An exposed tyrosine lies at the heart of this site on Tenascin-X-like, from therian mammals. It shares a face of strands with a leucine and a phenylalanine, bordered by lysines and arginines.

Target sequence: RVGPVSTVGVTAPKEEPPASPPLKPQLGELTVTDATHDSLSLFWNVPEGQFDHFLVQYKNGDGQPKAVRVPGHQDGVTISGLEPDHKYKMNLYGFHSGQRVGPVSTVGLTASEKDQEMTPAPTDLPTTAPKPPVKPHLGELAVTDATPESL

Starting binder, a 73-residue minibinder: MSAEEYQDKLFKAIDEFAAENGDKPFDEAIDELMQKTQPLLSQLLKEAGDEAYEKVFEKFLDKLIEYAAKAKS

Structure prediction before any mutation:
């Protein structure tokens, strides 16, 4: 029995080995986790793999496109400097080893400054106007201008 | 101008950037190119709308990735 390999009759079964797709990273859902009048906080999942960094692309106030880079070990970012009561479409891209994944998109709505709360004070009328304006001293005494006495 | 014409101008900007700068890390290149091409990107978004802008922006990113990969080889 020779050590060297008698059973090699099967020349290399081509069993496509690594078939399984390379560990290609995936981006999960992108969500808005908080919104203020000038910011939106985003969160996303990475269900498979990992990324070197991310890019969040959106358009700012006057329609200027903006992009924010995020380190790959983070899974969220807060975008600031936004206009209140405004919808922003956020696109998230991930990058790994020269590959781009995404976009994954969501829409966030910043709060209005007026909606920041105020409880309307119930107004009231608790105050009694202390003064009812009826001229108290007037009309009753002088019955009319009767100046007649002097005839 | 059509979205394709904006794409052509953006790709030219990347080609000129690459000719002037040689190797640059992807994160520096994208920041600098976004600044240099901001007017084109803004006009593309305004004139062609979100869908066309997003398609062109994705191609811009892909071209930049190819540039960074070639510079490494």
């Amino acid at each position: 029995r020779v050590g060297p390999v008698s059973t090699v009759g099967v020349t290399a079964p081509k069993e496509e080995p690594p078939a399984s797709p390379p560990l290609k990273p995936q981006l999960g859902e992108l969500t808005v986790t908080d919104a203020t009048h000038d910011s939106l906080s985003l969160f996303w999942n990475v269900p498979e793999g990992q990324f070197d960094h991310f890019l969040v692309q959106y358009k700012n106030g006057d329609g200027q496109p903006k992009a924010v880079r995020v380190p790959g070990h983070q899974d969220g970012v807060t975008i600031s400097g936004l206009e209140p009561d405004h919808k922003y479409k956020m696109n998230l891209y991930g990058f790994h080893s020269g590959q781009r994944v995404g976009p994954v998109s969501t829409v966030g709505l910043t709060a209005s400054e007026k909606d920041q709360e105020m409880t309307p004070a119930p107004t009231d009328l608790p105050t009694t106007a202390p003064k009812p304006p009826v001229k108290p001293h007037l009309g009753e005494l002088a019955v009319t201008d009767a100046t007649p006495e002097s005839l | 101008m059509s979205a394709e014409e904006y794409q052509d101008k953006l790709f030219k900007a990347i080609d000129e950037f690459a000719a002037e700068n040689g190797d640059k890390p992807f994160d520096e290149a994208i920041d600098e190119l976004m600044q240099k091409t901001q007017p084109l990107l803004s006009q593309l978004l305004k004139e062609a709308g979100d869908e066309a802008y997003e398609k062109v922006f994705e191609k811009f990113l892909d071209k930049l990735i190819e540039y960074a990969a070639k510079a490494k080889s």

All structures and binding effects here are model predictions, not experimental findings.

The binder starts with helices 2 and 3 against the target. Its Phe57 and Leu61 rest on that tyrosine, target Tyr93, while its acidic residues pair with target Lys59, Arg69, Lys89 and Arg100. Each trial mutates the working design, the best binder so far, and is judged against it.

## Trial 1

Q: Would ordering P39D+L41Q+E54D give me a better binder?

A: Yes, a better one is predicted. On helix 3, Asp54 keeps the glutamate's bonds to target Lys89 and Asn91 and adds a salt bridge to Lys59. Binder Asp50 now reaches target Lys89 too, though binder Gln38 loses a backbone hydrogen bond. Positions 39 and 41 contribute little contact before or after, so the richer charge network is the likeliest explanation. All three mutations are kept.

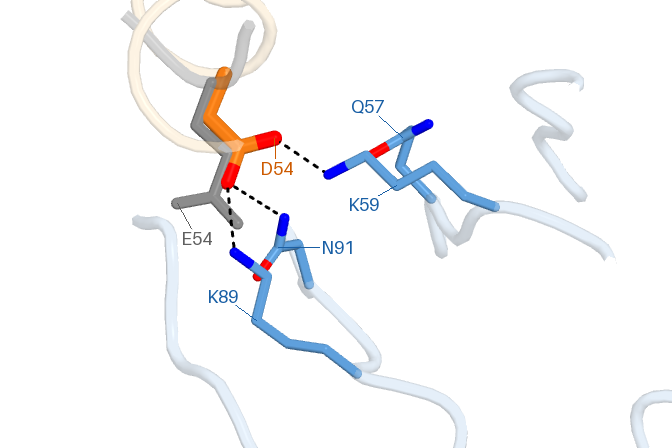
E54D near target Lys59, Lys89 and Asn91, with the old side chain gray, the new one orange and target residues blue. Dashes in these pictures mark polar contacts in a single prediction; a bond that most other predictions lack is treated as absent in the text.

## Trial 2

Q: Does D31G+Y53W+D54I improve or worsen binding?

A: It worsens predicted binding greatly. Gly31 gives up the salt bridge to target Arg69, and Ile54 cannot pair with target Lys59 or Lys89. Trp53 retains most of the tyrosine's packing. Removing two acids from a basic surface probably does the damage.

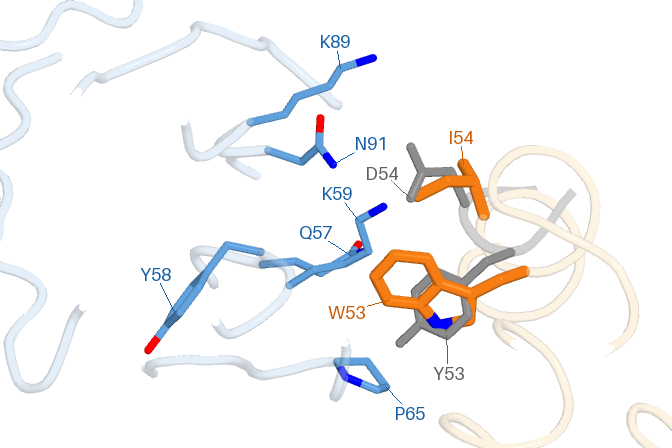
Y53W and D54I near target Gln57, Lys59, Pro65 and Lys89.

## Trial 3

Q: What would you expect D50R+E58D+I65M to do to binding strength?

A: Probably weaken it severely. The binder adopts a different pose, with Asp58 and Met65 leaving target Arg100 for the stretch from Lys66 to Arg69. Arg50 loses both salt bridges to the target lysines, which plausibly repel it.

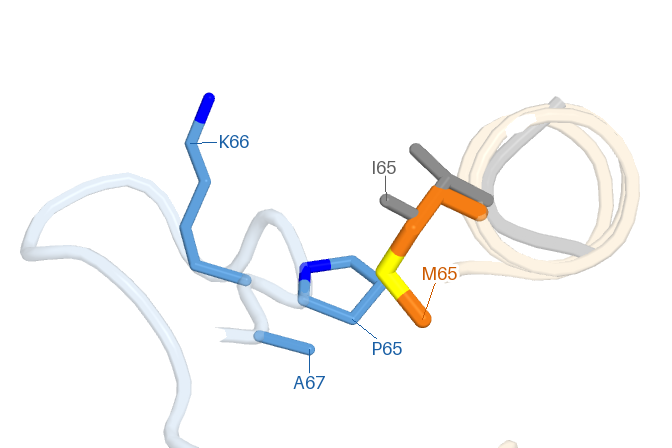
I65M near target Pro65, Lys66 and Ala67, with the old binder laid onto the new pose.

## Trial 4

Q: Would L61K+D62Y+I65V make a better binder?

A: No, the prediction is far worse, with no reliable placement on the target. Binder Leu61 had covered target Tyr93, Phe95 and Arg100, binder Asp62 had paired with that arginine, and binder Ile65 had packed alongside. Adding positive charge here while removing an acid is probably unfavorable.

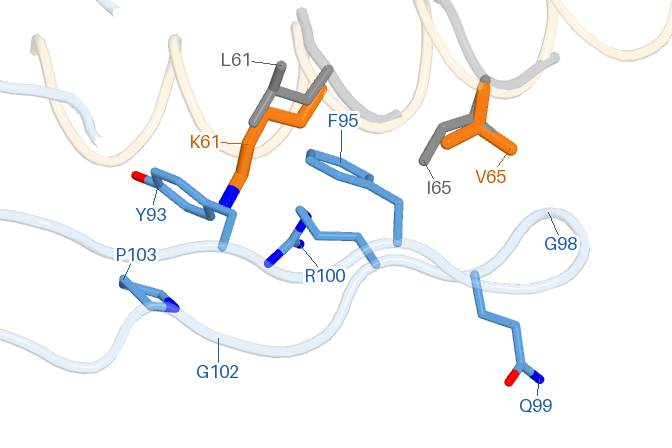
L61K and I65V near target Tyr93, Phe95 and Arg100, with the variant laid onto the earlier pose.

## Trial 5

Q: Can you tell me whether D27L+I30Q+Y53W helps or hurts binding?

A: Neither; it looks neutral in the model. Leu27 adds packing against target Arg69, and Gln30 trades contact with target Leu55 for a hydrogen bond to Arg69. Trp53 touches the same residues as the tyrosine. Gains and losses may cancel, and the working design stands.

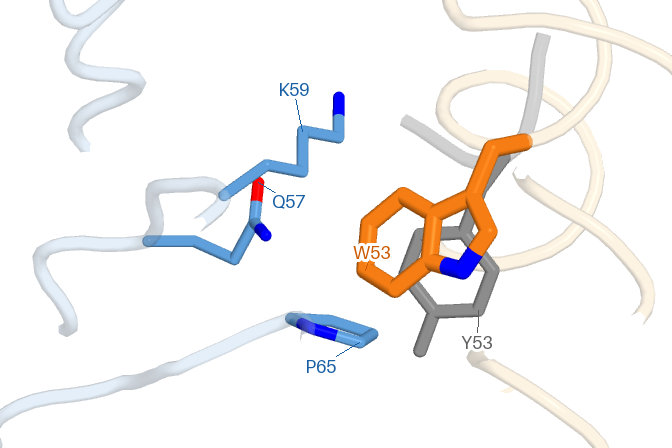
Y53W beside target Gln57, Lys59 and Pro65.

## Trial 6

Q: What, if anything, should D27E+Q41V+L61K do to binding?

A: It is expected to weaken it sharply, and no dependable pose emerges. Binder Asp27 had touched target His53, and binder Gln41 only grazed target Pro65. Lys61 is the main suspect, since it again replaces a leucine on the target's aromatic patch, this time with binder Asp62 intact.

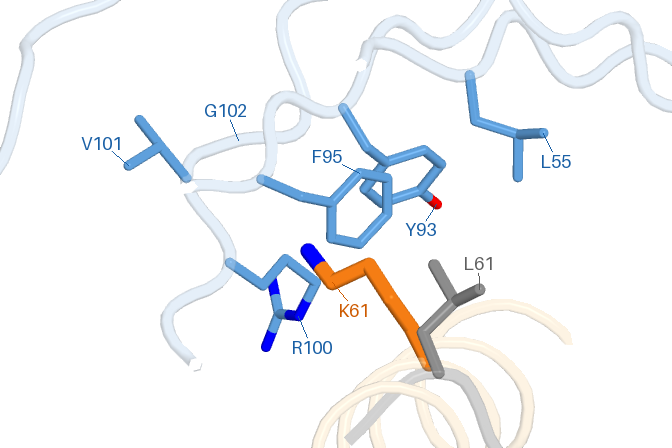
L61K near target Tyr93, Phe95 and Arg100, with the variant laid onto the earlier pose.

## Trial 7

Q: Would ordering D50H+L61P+D62E get me a better binder?

A: No, a far worse one is predicted, in a changed pose. His50 and Glu62 make none of the aspartates' salt bridges, and Pro61 lands on target Leu55, Ala67 and Arg69. Proline lacks a backbone amide hydrogen and may also distort helix 3.

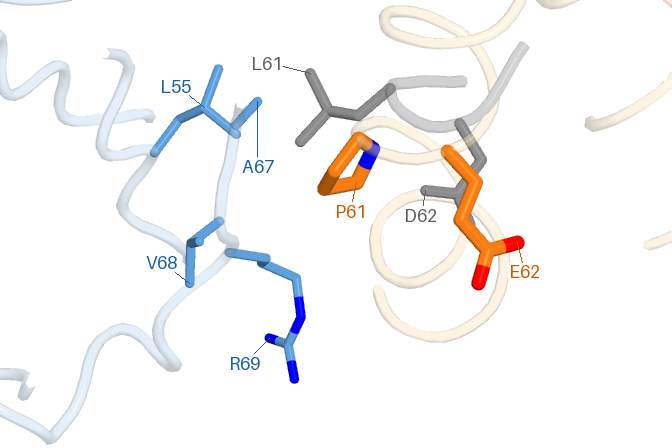
L61P and D62E with target Leu55, Ala67 and Arg69, the old binder laid onto the new pose.

## Trial 8

Q: Is binding improved or worsened by L45Y+Y53W+E58F?

A: Much worsened, by prediction. Phe58 still packs against target Tyr93 and Pro103 but loses Arg100, while binder Leu61 slips off target Phe95. Tyr45 loses the leucine's contact with target Pro65, and Trp53 keeps the old packing partners. Three larger rings together may keep the helices from seating well.

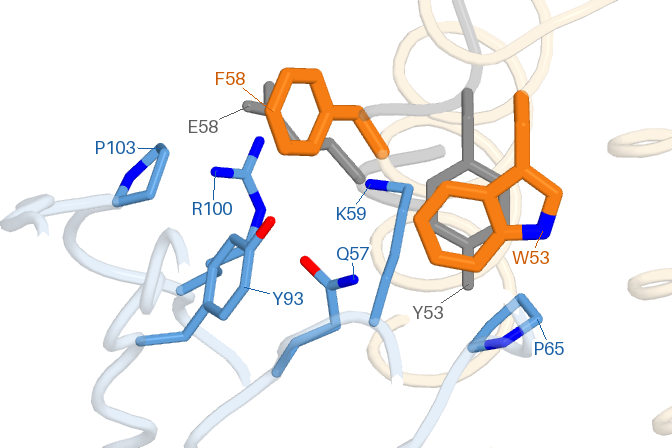
E58F and Y53W with target Gln57, Pro65, Tyr93 and Arg100.

## Trial 9

Q: What effect on binding would you expect from D27A+M34L+L45Y?

A: Probably a strengthening. Along helix 2, Ala27 touches target Arg69 instead of His53, and Leu34 brushes target Leu55 as well as Ala67. Tyr45 covers target Lys59, Gly63 and Pro65, as leucine did, and binder Tyr53 regains a hydrogen bond to target Gln57 that it had at the start. The fit may be snugger, though no single mutation can be credited. All three carry forward.

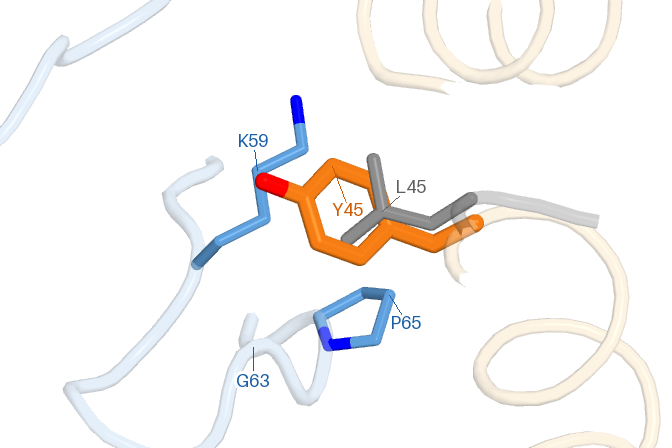
L45Y against target Lys59, Gly63 and Pro65.

## Trial 10

Q: Would S42T+E58V give me a better binder?

A: Yes, according to the prediction. Thr42 rests on target Gln64, which serine scarcely reached, and binder Gln41 settles against target Pro65. Val58 gives up a salt bridge to target Arg100 and contact with Pro103, but stays on Tyr93, where a compact nonpolar group may suit. The pair joins the working design.

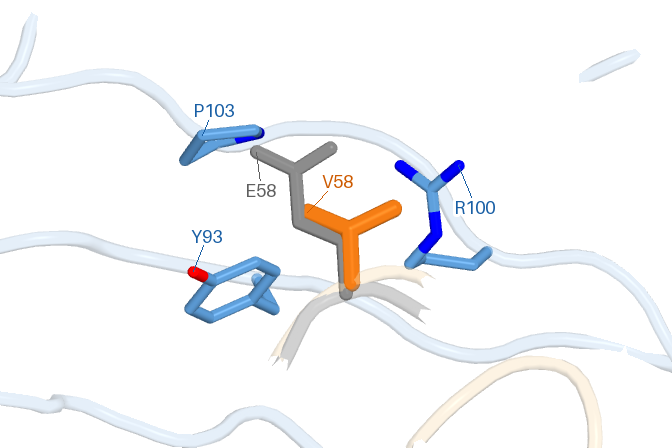
E58V near target Tyr93, Arg100 and Pro103.

## Trial 11

Q: Does L64I+I65V+A69K help or harm binding?

A: It helps, in the model. Val65 keeps target Phe95 and Gly98 but releases Arg100, against which binder Asp62 now packs. Lys69 reaches target Gly98, where alanine made no lasting contact, while position 64 stays off the interface. Helix 3 may fit this loop better, and all three are retained.

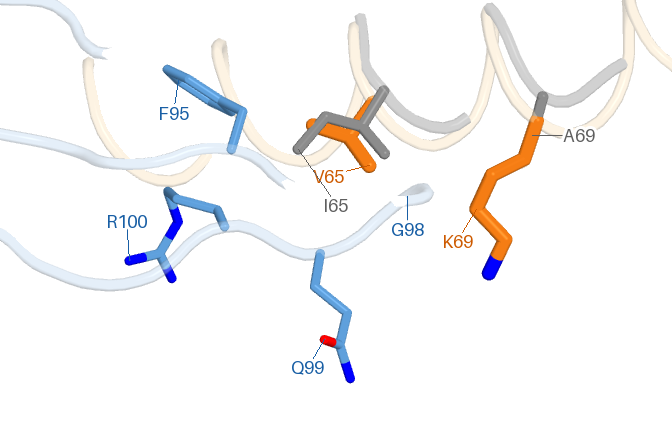
I65V and A69K near target Phe95, Gly98 and Arg100.

## Trial 12

Q: What would A27I+D62E be expected to do to binding strength?

A: Probably weaken it a great deal. Ile27 packs against target His53 and Arg69, which alanine only skimmed, and Glu62 preserves the salt bridge to target Arg100. Binder Tyr45 loses target Pro65, but binder Val58 gains target Pro103. These contacts do not explain so large a drop.

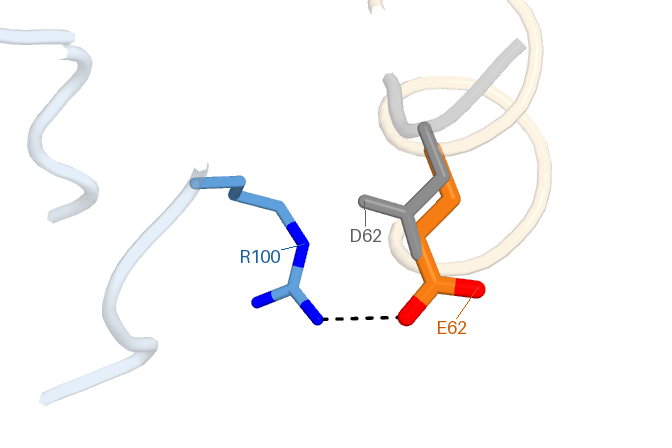
D62E beside target Arg100.

## Trial 13

Q: Would ordering Y53F+D54S+L61G yield a better binder?

A: No, a much poorer one is predicted, with no trustworthy pose. Phe53 lacks the hydroxyl for bonding to target Gln57, Ser54 lacks the charge for target Lys59 and Lys89, and Gly61 has no side chain to cover target Tyr93 and Phe95. Any of these losses could contribute.

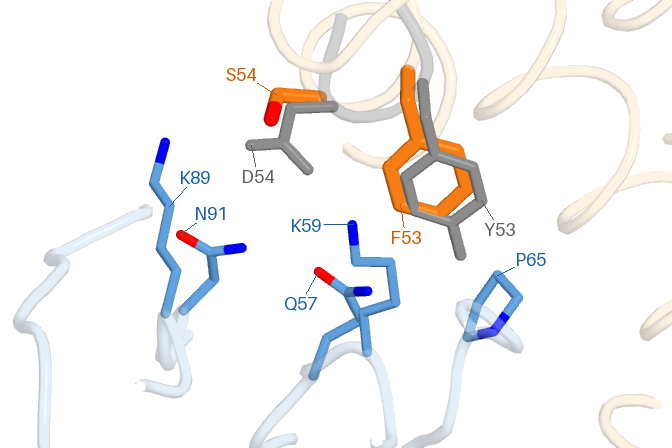
Y53F and D54S near target Gln57, Lys59 and Lys89, with Asn91 and Pro65 also drawn.

## Trial 14

Q: Can you tell me whether F26Y+T42W+Y53F improves or worsens binding?

A: It worsens predicted binding. Tyr26 adds hydrogen bonds to target Asp52 and the Ser97 backbone, and Trp42 adds one to the target Gly63 backbone. However, Phe53 loses its bond to target Gln57, and binder Gln38 and Tyr45 lose their contacts with target Pro65. The new bonds apparently fail to compensate.

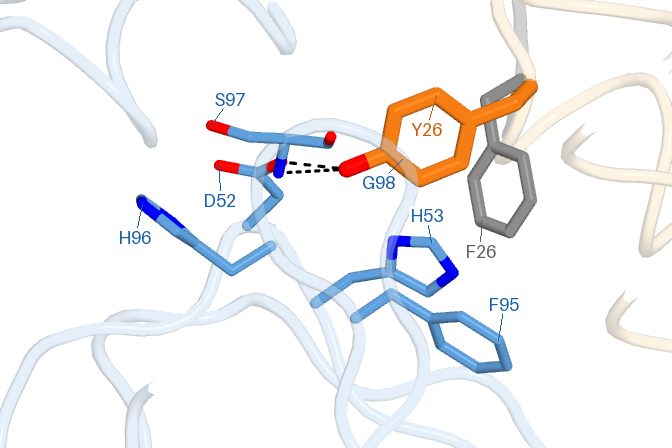
F26Y near target Asp52, His53, Phe95 and Ser97, with the old binder laid onto the new pose.

## Trial 15

Q: What do you expect D31A+F57H+V58I to do to binding?

A: Probably weaken it substantially. Ala31 abandons the salt bridge to target Arg69. His57, more polar than phenylalanine, stays on target Gln57 and Tyr93 but loses Leu55. Ile58 adds contact with target Pro103, seemingly too little to offset those losses.

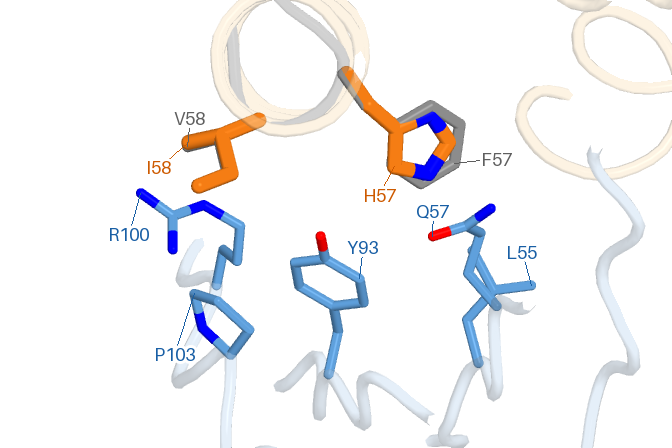
F57H and V58I near target Leu55, Gln57, Tyr93 and Pro103.

## Trial 16

Q: Would L34M+D50Y+D62Y be a better binder to order?

A: No, it is predicted to be far worse, and its placement is uncertain. Met34 replaces a leucine that touched target Leu55. The two tyrosines remove the charges that paired with target Lys59, Lys89 and Arg100, probably the greater cost.

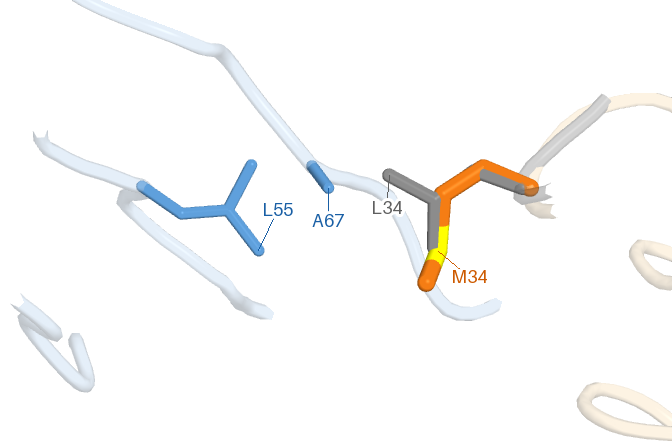
L34M near target Leu55 and Ala67, with the variant laid onto the earlier pose.

## What the target wants

The best design comes from trial 11 and carries the mutations of trials 1, 9, 10 and 11. It is predicted to bind far better than the starting binder, with a confidently modelled interface.

Final sequence: MSAEEYQDKLFKAIDEFAAENGDKPFAEAIDELLQKTQDLQTQLYKEAGDEAYDKVFVKFLDKIVEYAKKAKS

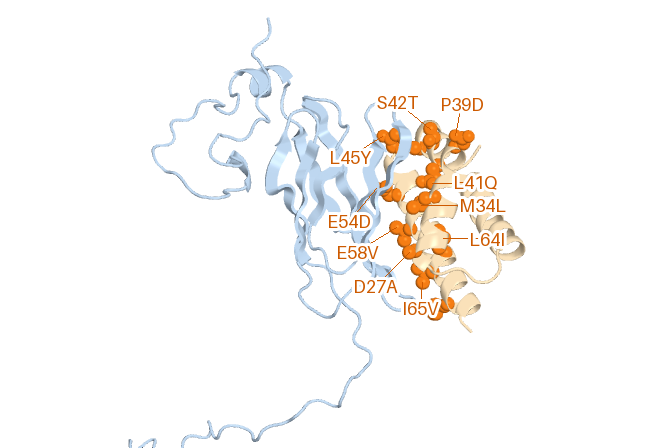
The final complex, with the target pale blue, the binder pale orange and side chains that differ from the start as orange spheres.

The predictions favor a nonpolar center, with binder Phe57 and Leu61 covering target Leu55, Tyr93 and Phe95. Binder Phe26, Ile30, Leu34, Val58 and Val65 extend that cover. Binder Tyr53 supplies a ring and a hydrogen bond for target Gln57, while binder Gln41, Thr42 and Tyr45 fit along target Gly63 to Pro65.

Around the center, they favor aspartates: binder Asp31 for target Arg69, binder Asp50 and Asp54 for target Lys59 and Lys89, and binder Asp62 for target Arg100.

Mutations always came in groups, so individual effects remain inferences. Still, every variant that replaced one of those aspartates, even with glutamate at 62, fared far worse in the predictions. So did those with lysine, proline or glycine at binder position 61, or histidine at 57. Avoid those changes, and be wary of adding several larger aromatic rings at once.